Substitutions in a minibinder against an ArsR family regulator

The target is a bacterial transcriptional regulator of the ArsR family, and the binder is an 86-residue miniprotein.

Target sequence: MNQLINLFKAFSDLNRLRVLAALSQHEELCACQITELLAITPASVSRHMNILISAHLVESRKEGRWVYYRLNRQNKQVNELVNWVMREFENDPAATETKERMAEILQYTPESLCQKQRQTSCSHKK

Starting binder sequence: GREEIEKFAKEFIKYAKENKGVDVYFDYDDEDPNVVGFYDEEGNAAYVQLKEDGSVLIVNAWIGDKKEAPYDDVDFEEYYEIFTAN

Folding the sequences together gives this model.
Amino acid sequence: MNQLINLFKAFSDLNRLRVLAALSQHEELCACQITELLAITPASVSRHMNILISAHLVESRKEGRWVYYRLNRQNKQVNELVNWVMREFENDPAATETKERMAEILQYTPESLCQKQRQTSCSHKK
Amino acid sequence: GREEIEKFAKEFIKYAKENKGVDVYFDYDDEDPNVVGFYDEEGNAAYVQLKEDGSVLIVNAWIGDKKEAPYDDVDFEEYYEIFTAN
Repeated sequence: MNQLINLFKAFSDLNRLRVLAALSQHEELCACQITELLAITPASVSRHMNILISAHLVESRKEGRWVYYRLNRQNKQVNELVNWVMREFENDPAATETKERMAEILQYTPESLCQKQRQTSCSHKK
Repeated sequence: GREEIEKFAKEFIKYAKENKGVDVYFDYDDEDPNVVGFYDEEGNAAYVQLKEDGSVLIVNAWIGDKKEAPYDDVDFEEYYEIFTAN
């Protein structure tokens, strides 16, 4: 198993860096909050989250009917790497935009965001 | 590649129509030709990926439930359950 390569591949995407930044600042987020942050399709969000989980950077739990994500803090050496990557990411304008977007997103409950997104998530809606 | 994942998508859509009476649609992933996004009019969404080892992964977009099996062993009932999980 090539865990190190998977780890660096997981860092090599702007949307995944934005997710990691958000999870570094807001302990736990649901899939709908991440979808709102990234403004891409729910299927694409799910793919990015699976990449982060497979690299052991993120873990998930289910509460009720919703999935929540948080940083995987079990490996201290990986935590140090994540912290370094996030410090470097702070130099990118996308980091500031991510903070601003999260401040807006957190004004809504996860449940209300999920309901809104399911109603508006595809062109085939009634 | 796109041809193989399209074939899978069409078979799954046929399964959903014939066995559940539901219209399912798919979109291509912008970056990975082995990935499609499935959706229906009820707001269900999932991604499906044909992996390099020949397995097919499905992941529910909303709650993260997932299933993986070799292409020839895929059980569409189980995959539909993941697609509609909530």

The site on the target includes a helical stretch bearing P42, A43, S46, R47 and N50, a strand and loop region with K62, R65, W66 and V67, and a later helix with Q117 and R118. It mixes nonpolar surface with several positive charges. All structures and binding changes described here are computed, not measured. Each trial alters the parent sequence, meaning the best design up to that point.

Trial 1. As for G to D at position 37, the binder is predicted to end up binding about as well as before. In the binder's second strand, G37 only grazes the target's A43, while the aspartate rests against it and hydrogen bonds to S44. Elsewhere, binder E31 gains a salt bridge to target R16, but binder Y47 and W62 lose touch with target A43 and C32, respectively. Gains and losses may cancel, and the parent sequence stays.

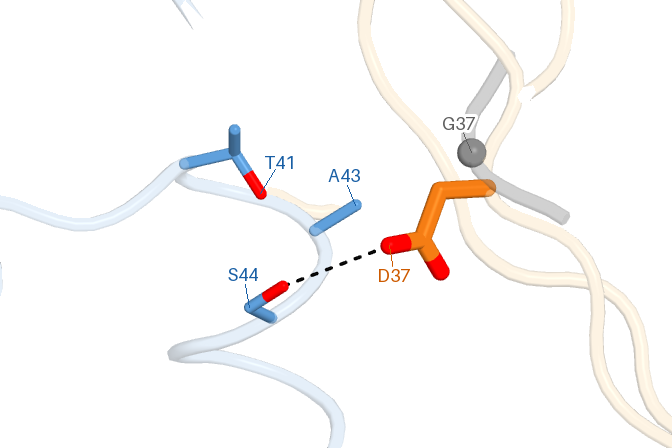
G to D at position 37 beside target T41, A43 and S44, with the old side chain in gray, the new one in orange and target residues in blue. Only one of the repeated predictions is pictured each time, with dashes for its possible hydrogen bonds; the text counts only contacts that most of the models share.

Trial 2. When D to S at position 40 is modeled, the complex with the target is essentially unaffected. Both side chains, in the binder's second strand, merely brush the target's C122. The negative charge seems to contribute little at this fringe of the interface, and the substitution is not kept.

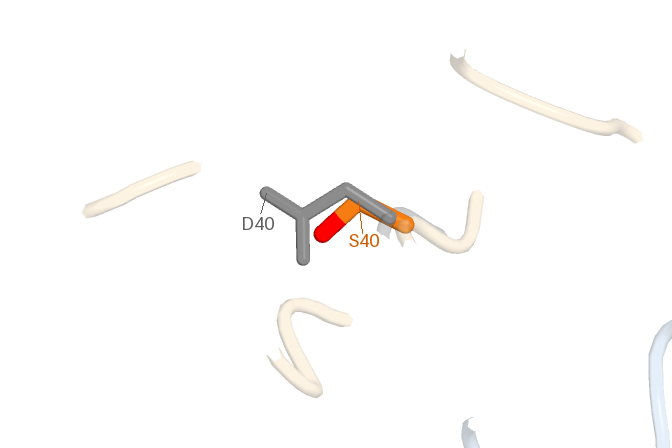
D to S at position 40, with no target residue near enough to be drawn.

Trial 3. With Y to F at position 47 in place, predicted binding is stronger than for the parent sequence. From the binder's third strand, the tyrosine lies across target A43, S46, R47 and N50 and hydrogen bonds to N50. Phenylalanine covers the same residues without that bond. A hydroxyl must give up water to enter an interface, and this one perhaps does not repay the cost. F47 joins the parent sequence.

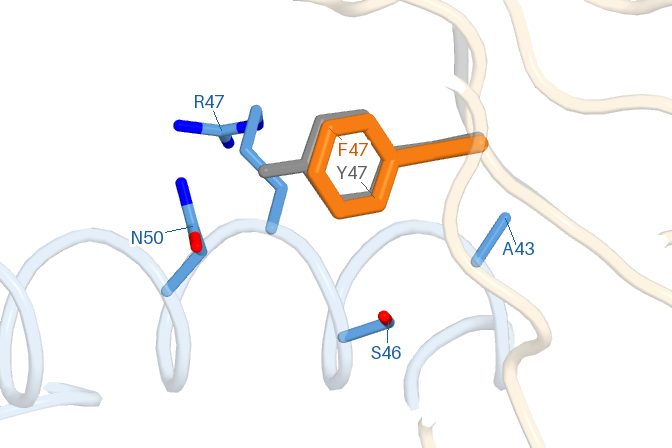
Y to F at position 47, with target A43, S46, R47 and N50.

Trial 4. Predicted binding of the target after A to I at position 61 deteriorates. In this binder loop, alanine sits against the target's P42, and isoleucine reaches A43 and S46 as well. Binder N44 gains a hydrogen bond to target R118, but binder Y39 loses its packing and hydrogen bond with target T41. The branched side chain may be wedging the surfaces into a poorer fit, so A61 stays.

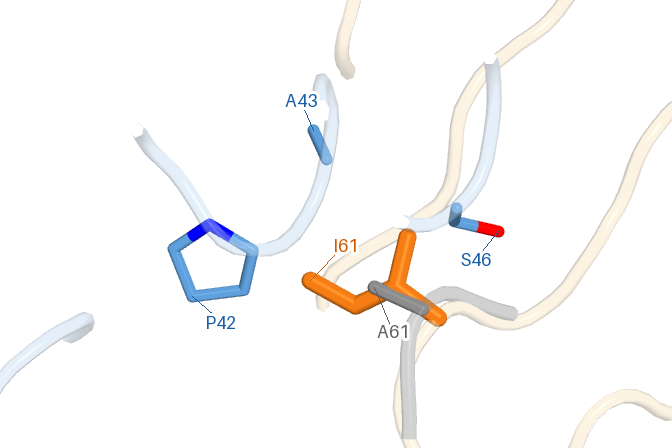
A to I at position 61, with target P42, A43 and S46.

Trial 5. As for E to A at position 41, A to I at position 46 and N to D at position 86 together, the binder is predicted to bind far worse. In the parent sequence, loop residue E41 touches target C122 and hydrogen bonds to H124. A46 in the third strand skims target A43, and the terminal N86 skims target R65 and R118. The variant cannot be placed reliably on the target, so there are no new contacts to interpret. No single substitution can be blamed, and all are dropped.

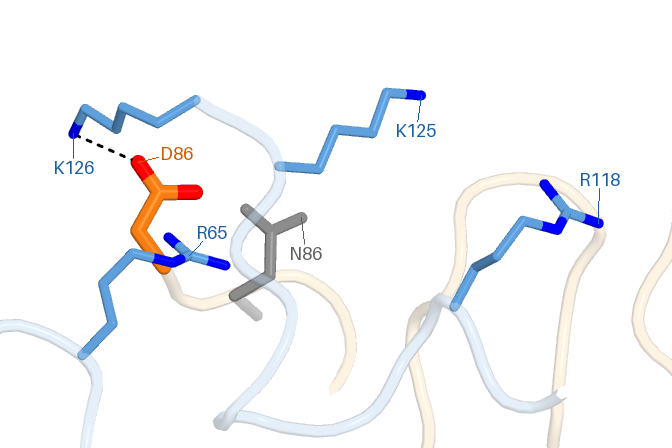
N to D at position 86, with target R65, R118, K125 and K126.

Trial 6. When G to S at position 1, K to E at position 14 and F to Y at position 47 are modeled together, the complex is destabilized. Neither the binder's first residue nor position 14, in its first helix, has a lasting target contact before or after. Y47 restores the hydrogen bond to target N50, while binder W62 loses contact with target S121. The result agrees with the preference for phenylalanine in trial 3, although the other substitutions may contribute. The parent sequence is unchanged.

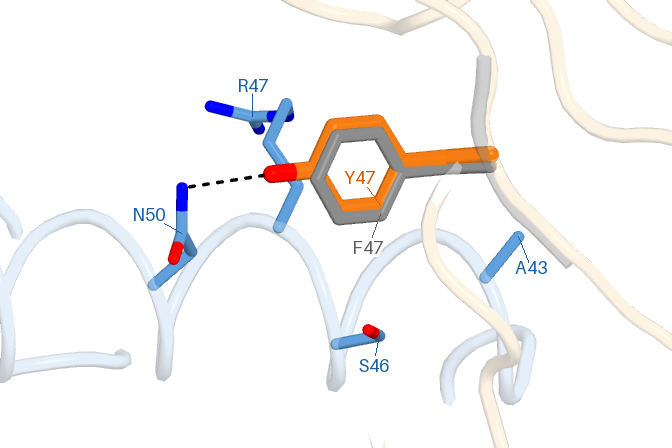
F to Y at position 47, with target A43, S46, R47 and N50.

Trial 7. With V to S at position 59 in place, predicted binding is weaker than for the parent sequence. The valine, in the binder's fourth strand, lightly touches target S46, and serine makes no consistent contact. Binder D29 gains a hydrogen bond to target S44, but binder Y39 comes away from target T41 and A43. Valine favors strand structure more than serine does, so its role may be to support the binding surface. V59 is retained.

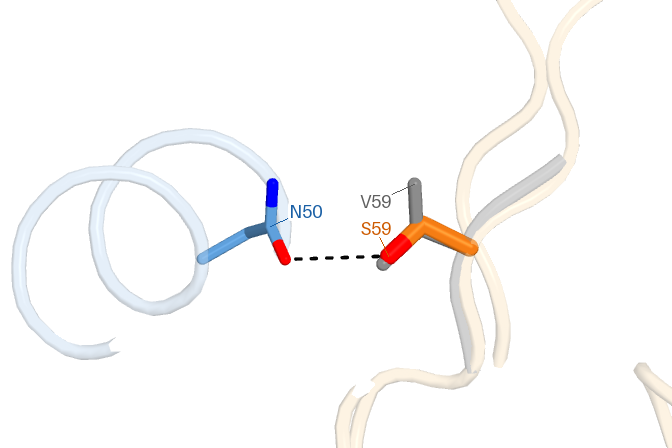
V to S at position 59 near target N50, with the old binder overlaid on the new pose.

Trial 8. Modeled binding after W to Y at position 62 deteriorates. The tryptophan, in a binder loop, spans target C32, P42, Q117, R118 and S121. With tyrosine the binder docks differently, and the residue instead lies against target K62 and V67, with a backbone hydrogen bond to S60. The broad indole ring plausibly helps fix the binder's orientation by bridging separate parts of the target. W62 stays.

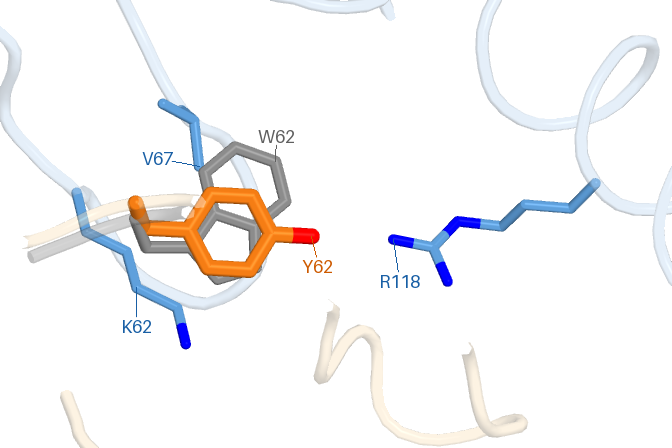
W to Y at position 62 with target K62, V67 and R118, the old binder being overlaid on the new pose.

Trial 9. As for A to K at position 61, the binder is expected to end up binding far worse. Lysine keeps alanine's contact with target P42 and extends to T35. Binder D29 gains hydrogen bonds to target S44, while binder Y39 loses its hold on target T41 and A43. As with isoleucine, crowding is a likely cause, perhaps compounded by a positive charge brought to an already basic site. The lysine is discarded.

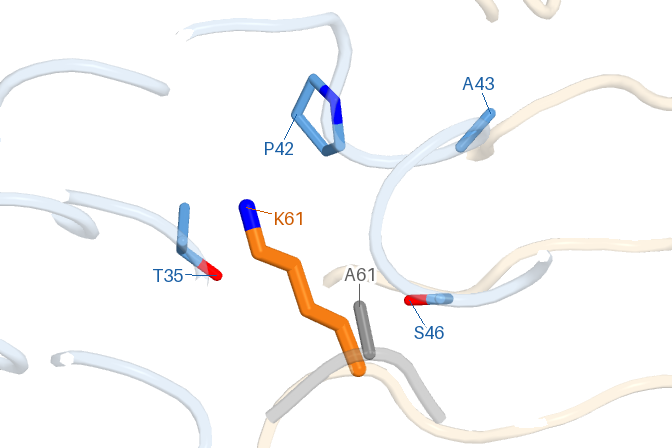
A to K at position 61, with target T35, P42, A43 and S46.

Trial 10. When G to S at position 1, I to T at position 63 and D to E at position 72 are modeled together, the complex is greatly stabilized. Binder loop positions 1 and 72 make no lasting target contact in either form. At loop position 63, isoleucine leans on target R65, and the smaller, more polar threonine touches both K62 and R65, which may suit these charged neighbors.

The wider interface shifts too. Binder D32 replaces D29 as a salt-bridge partner of target R47, binder E31 pairs with target R16, and binder N44 hydrogen bonds to target R118, while binder F47 leaves target A43. T63 is the only new residue at the interface, but it is never tried alone, so the gain belongs to the set. All three substitutions enter the parent sequence.

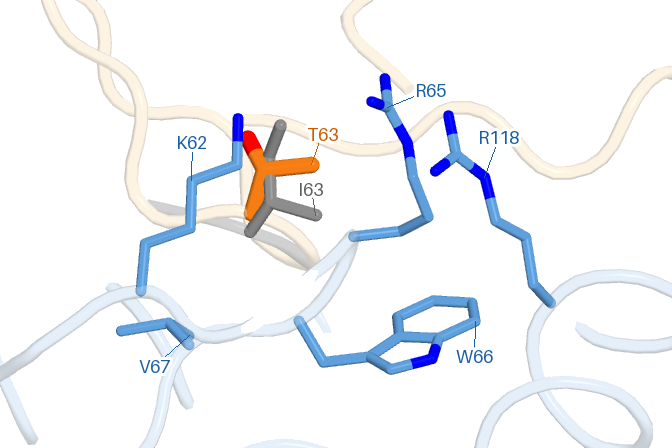
I to T at position 63, with target K62, R65, W66, V67 and R118.

Trial 11. With N to E at position 44 in place, predicted binding is weaker than for the parent sequence. This third-strand residue exchanges a hydrogen bond with target R118 for a salt bridge, which looks attractive in isolation. However, target R47 loses its salt bridge to binder D32 and its hydrogen bond to binder Q49, pairing with D29 and E31 instead. That rearrangement may outweigh the new charge pair, and N44 is kept.

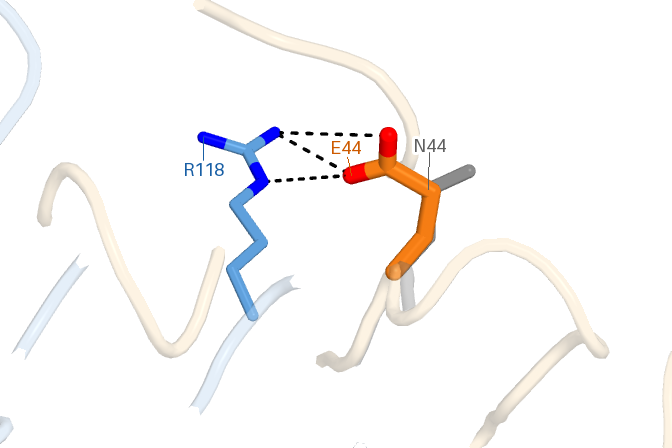
N to E at position 44, with target R118.

Trial 12. Predicted binding after A to D at position 45 deteriorates sharply. The alanine, in the binder's third strand, just reaches target P42 and A43. Aspartate presses against P42 and hydrogen bonds to the backbone of A43, but finds no positive partner, so shedding its water is probably costly. Target R47 changes partners as in trial 11, and binder E31 loses target R16. A45 remains.

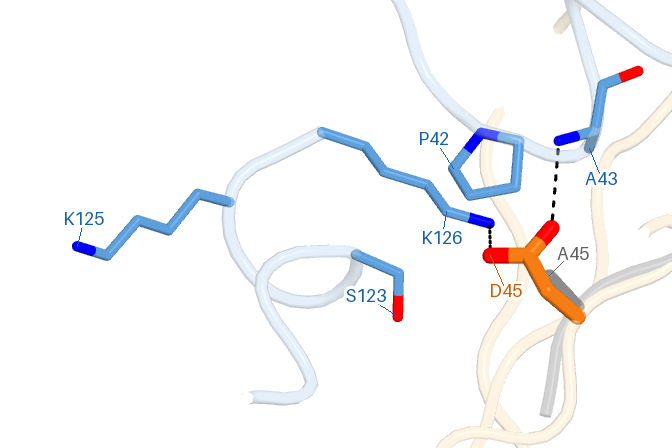
A to D at position 45, with target P42, A43, S123, K125 and K126.

Trial 13. As for Y to A at position 39, F to Y at position 47 and W to Y at position 62 together, the binder is predicted to bind far worse. Second-strand Y39 by now only grazes target K125, and alanine loses even that. Y47 again hydrogen bonds to target N50. Y62 keeps the tryptophan's contacts with target P42, W66 and R118 and its backbone hydrogen bond with V67, but trades Q117 for C32. These modest changes do not explain so large a drop, although tyrosine was also the poorer choice at each of positions 47 and 62 when compared singly. None is adopted.

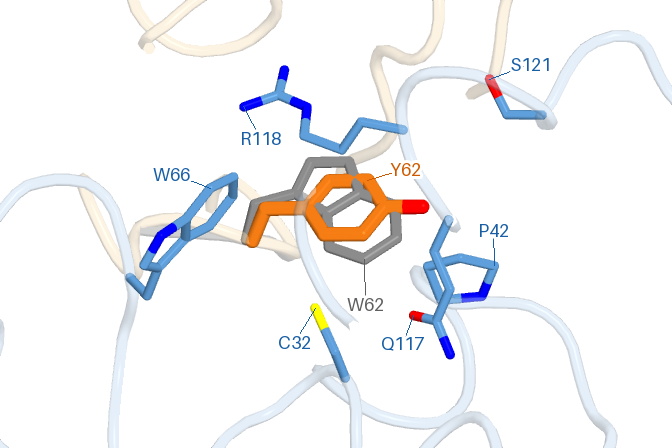
W to Y at position 62, with target C32, P42, W66, Q117, R118 and S121.

Trial 14. When N to T at position 44, F to D at position 47 and T to Q at position 63 are modeled together, the complex is severely destabilized. In the parent sequence, N44 bonds to target R118, F47 covers target S46, R47 and N50, and T63 meets target K62 and R65. No trustworthy arrangement emerges for the variant. Replacing an aromatic ring with a small charged group is the most drastic change, but its effect cannot be separated from the others. The parent sequence stands.

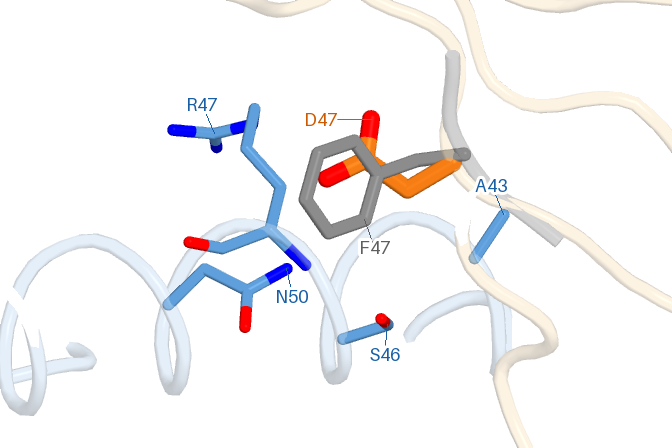
F to D at position 47, with target A43, S46, R47 and N50.

Trial 15. With A to E at position 61 in place, predicted binding is far weaker than for the parent sequence. Glutamate keeps the contact with target P42 and adds a hydrogen bond to the backbone of A43. Meanwhile, binder E31 loses target R16, and binder D32 and Q49 lose target R47. Since isoleucine, lysine and glutamate all fare worse than alanine, limited room is the simplest inference, with either charge apparently adding to the cost. A61 stays.

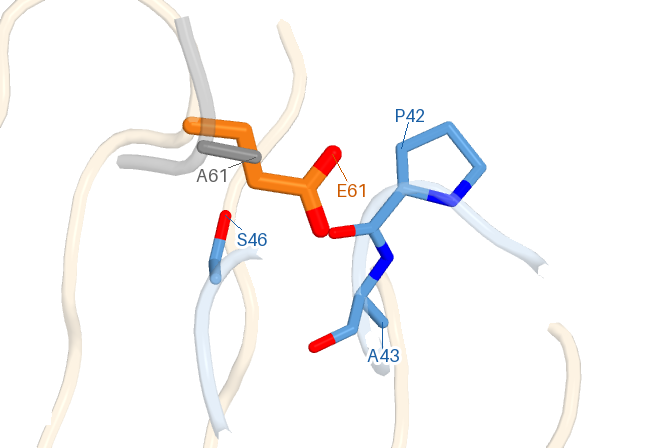
A to E at position 61, with target P42, A43 and S46.

Trial 16. Computed binding after G to A at position 64 deteriorates markedly. The glycine, in the binder's fifth strand, lies just within reach of target V67, and alanine sets a methyl group against it. The same links to target R16 and R47 disappear as in trial 15. Glycine may permit a close approach or a backbone shape that alanine hinders, and it is retained.

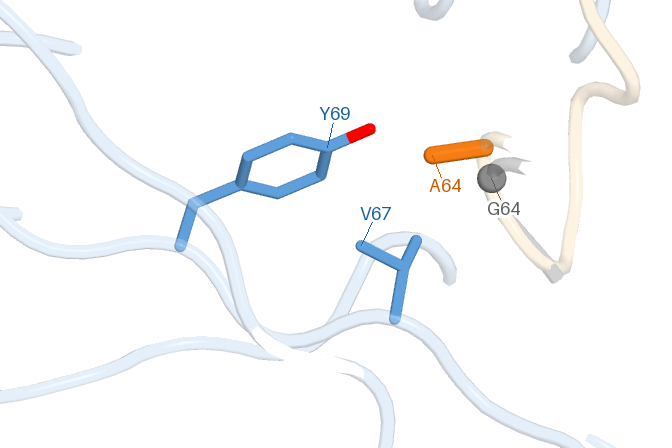
G to A at position 64, with target V67 and Y69.

The best design overall is the one from trial 10. It carries G to S at position 1, Y to F at position 47, I to T at position 63 and D to E at position 72. It is predicted to bind far better than the starting design, with a confidently modeled interface.

Final binder sequence: SREEIEKFAKEFIKYAKENKGVDVYFDYDDEDPNVVGFYDEEGNAAFVQLKEDGSVLIVNAWTGDKKEAPYEDVDFEEYYEIFTAN

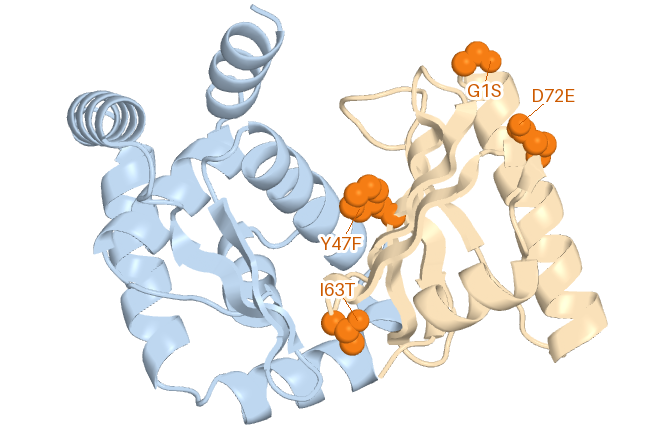
The whole final complex, with the target in pale blue, the binder in pale orange and side chains that differ from the start as orange spheres.

The predictions favor a binder with aromatic anchors at positions 47 and 62. Phenylalanine at 47 covers target S46, R47 and N50. Tryptophan at 62 spans target P42, W66, Q117 and R118, while its backbone bonds to V67. Tyrosine is less favored at both. Near the anchors, small residues are preferred: alanine at 45 and 61 by target P42, and glycine at 64 by target V67. Valine is favored over serine at 59, and threonine at 63 fits beside target K62 and R65, though its support comes only from a combined trial.

Around this core, the favored design meets the target's positive charges with acidic and polar groups. Binder E31 pairs with target R16, binder D32 and Q49 with target R47, binder N44 with target R118, and binder D65 with target K62. The predictions argue against bulk or charge next to target P42 and A43, and against accepting a new hydrogen bond or salt bridge at the expense of the surrounding fit.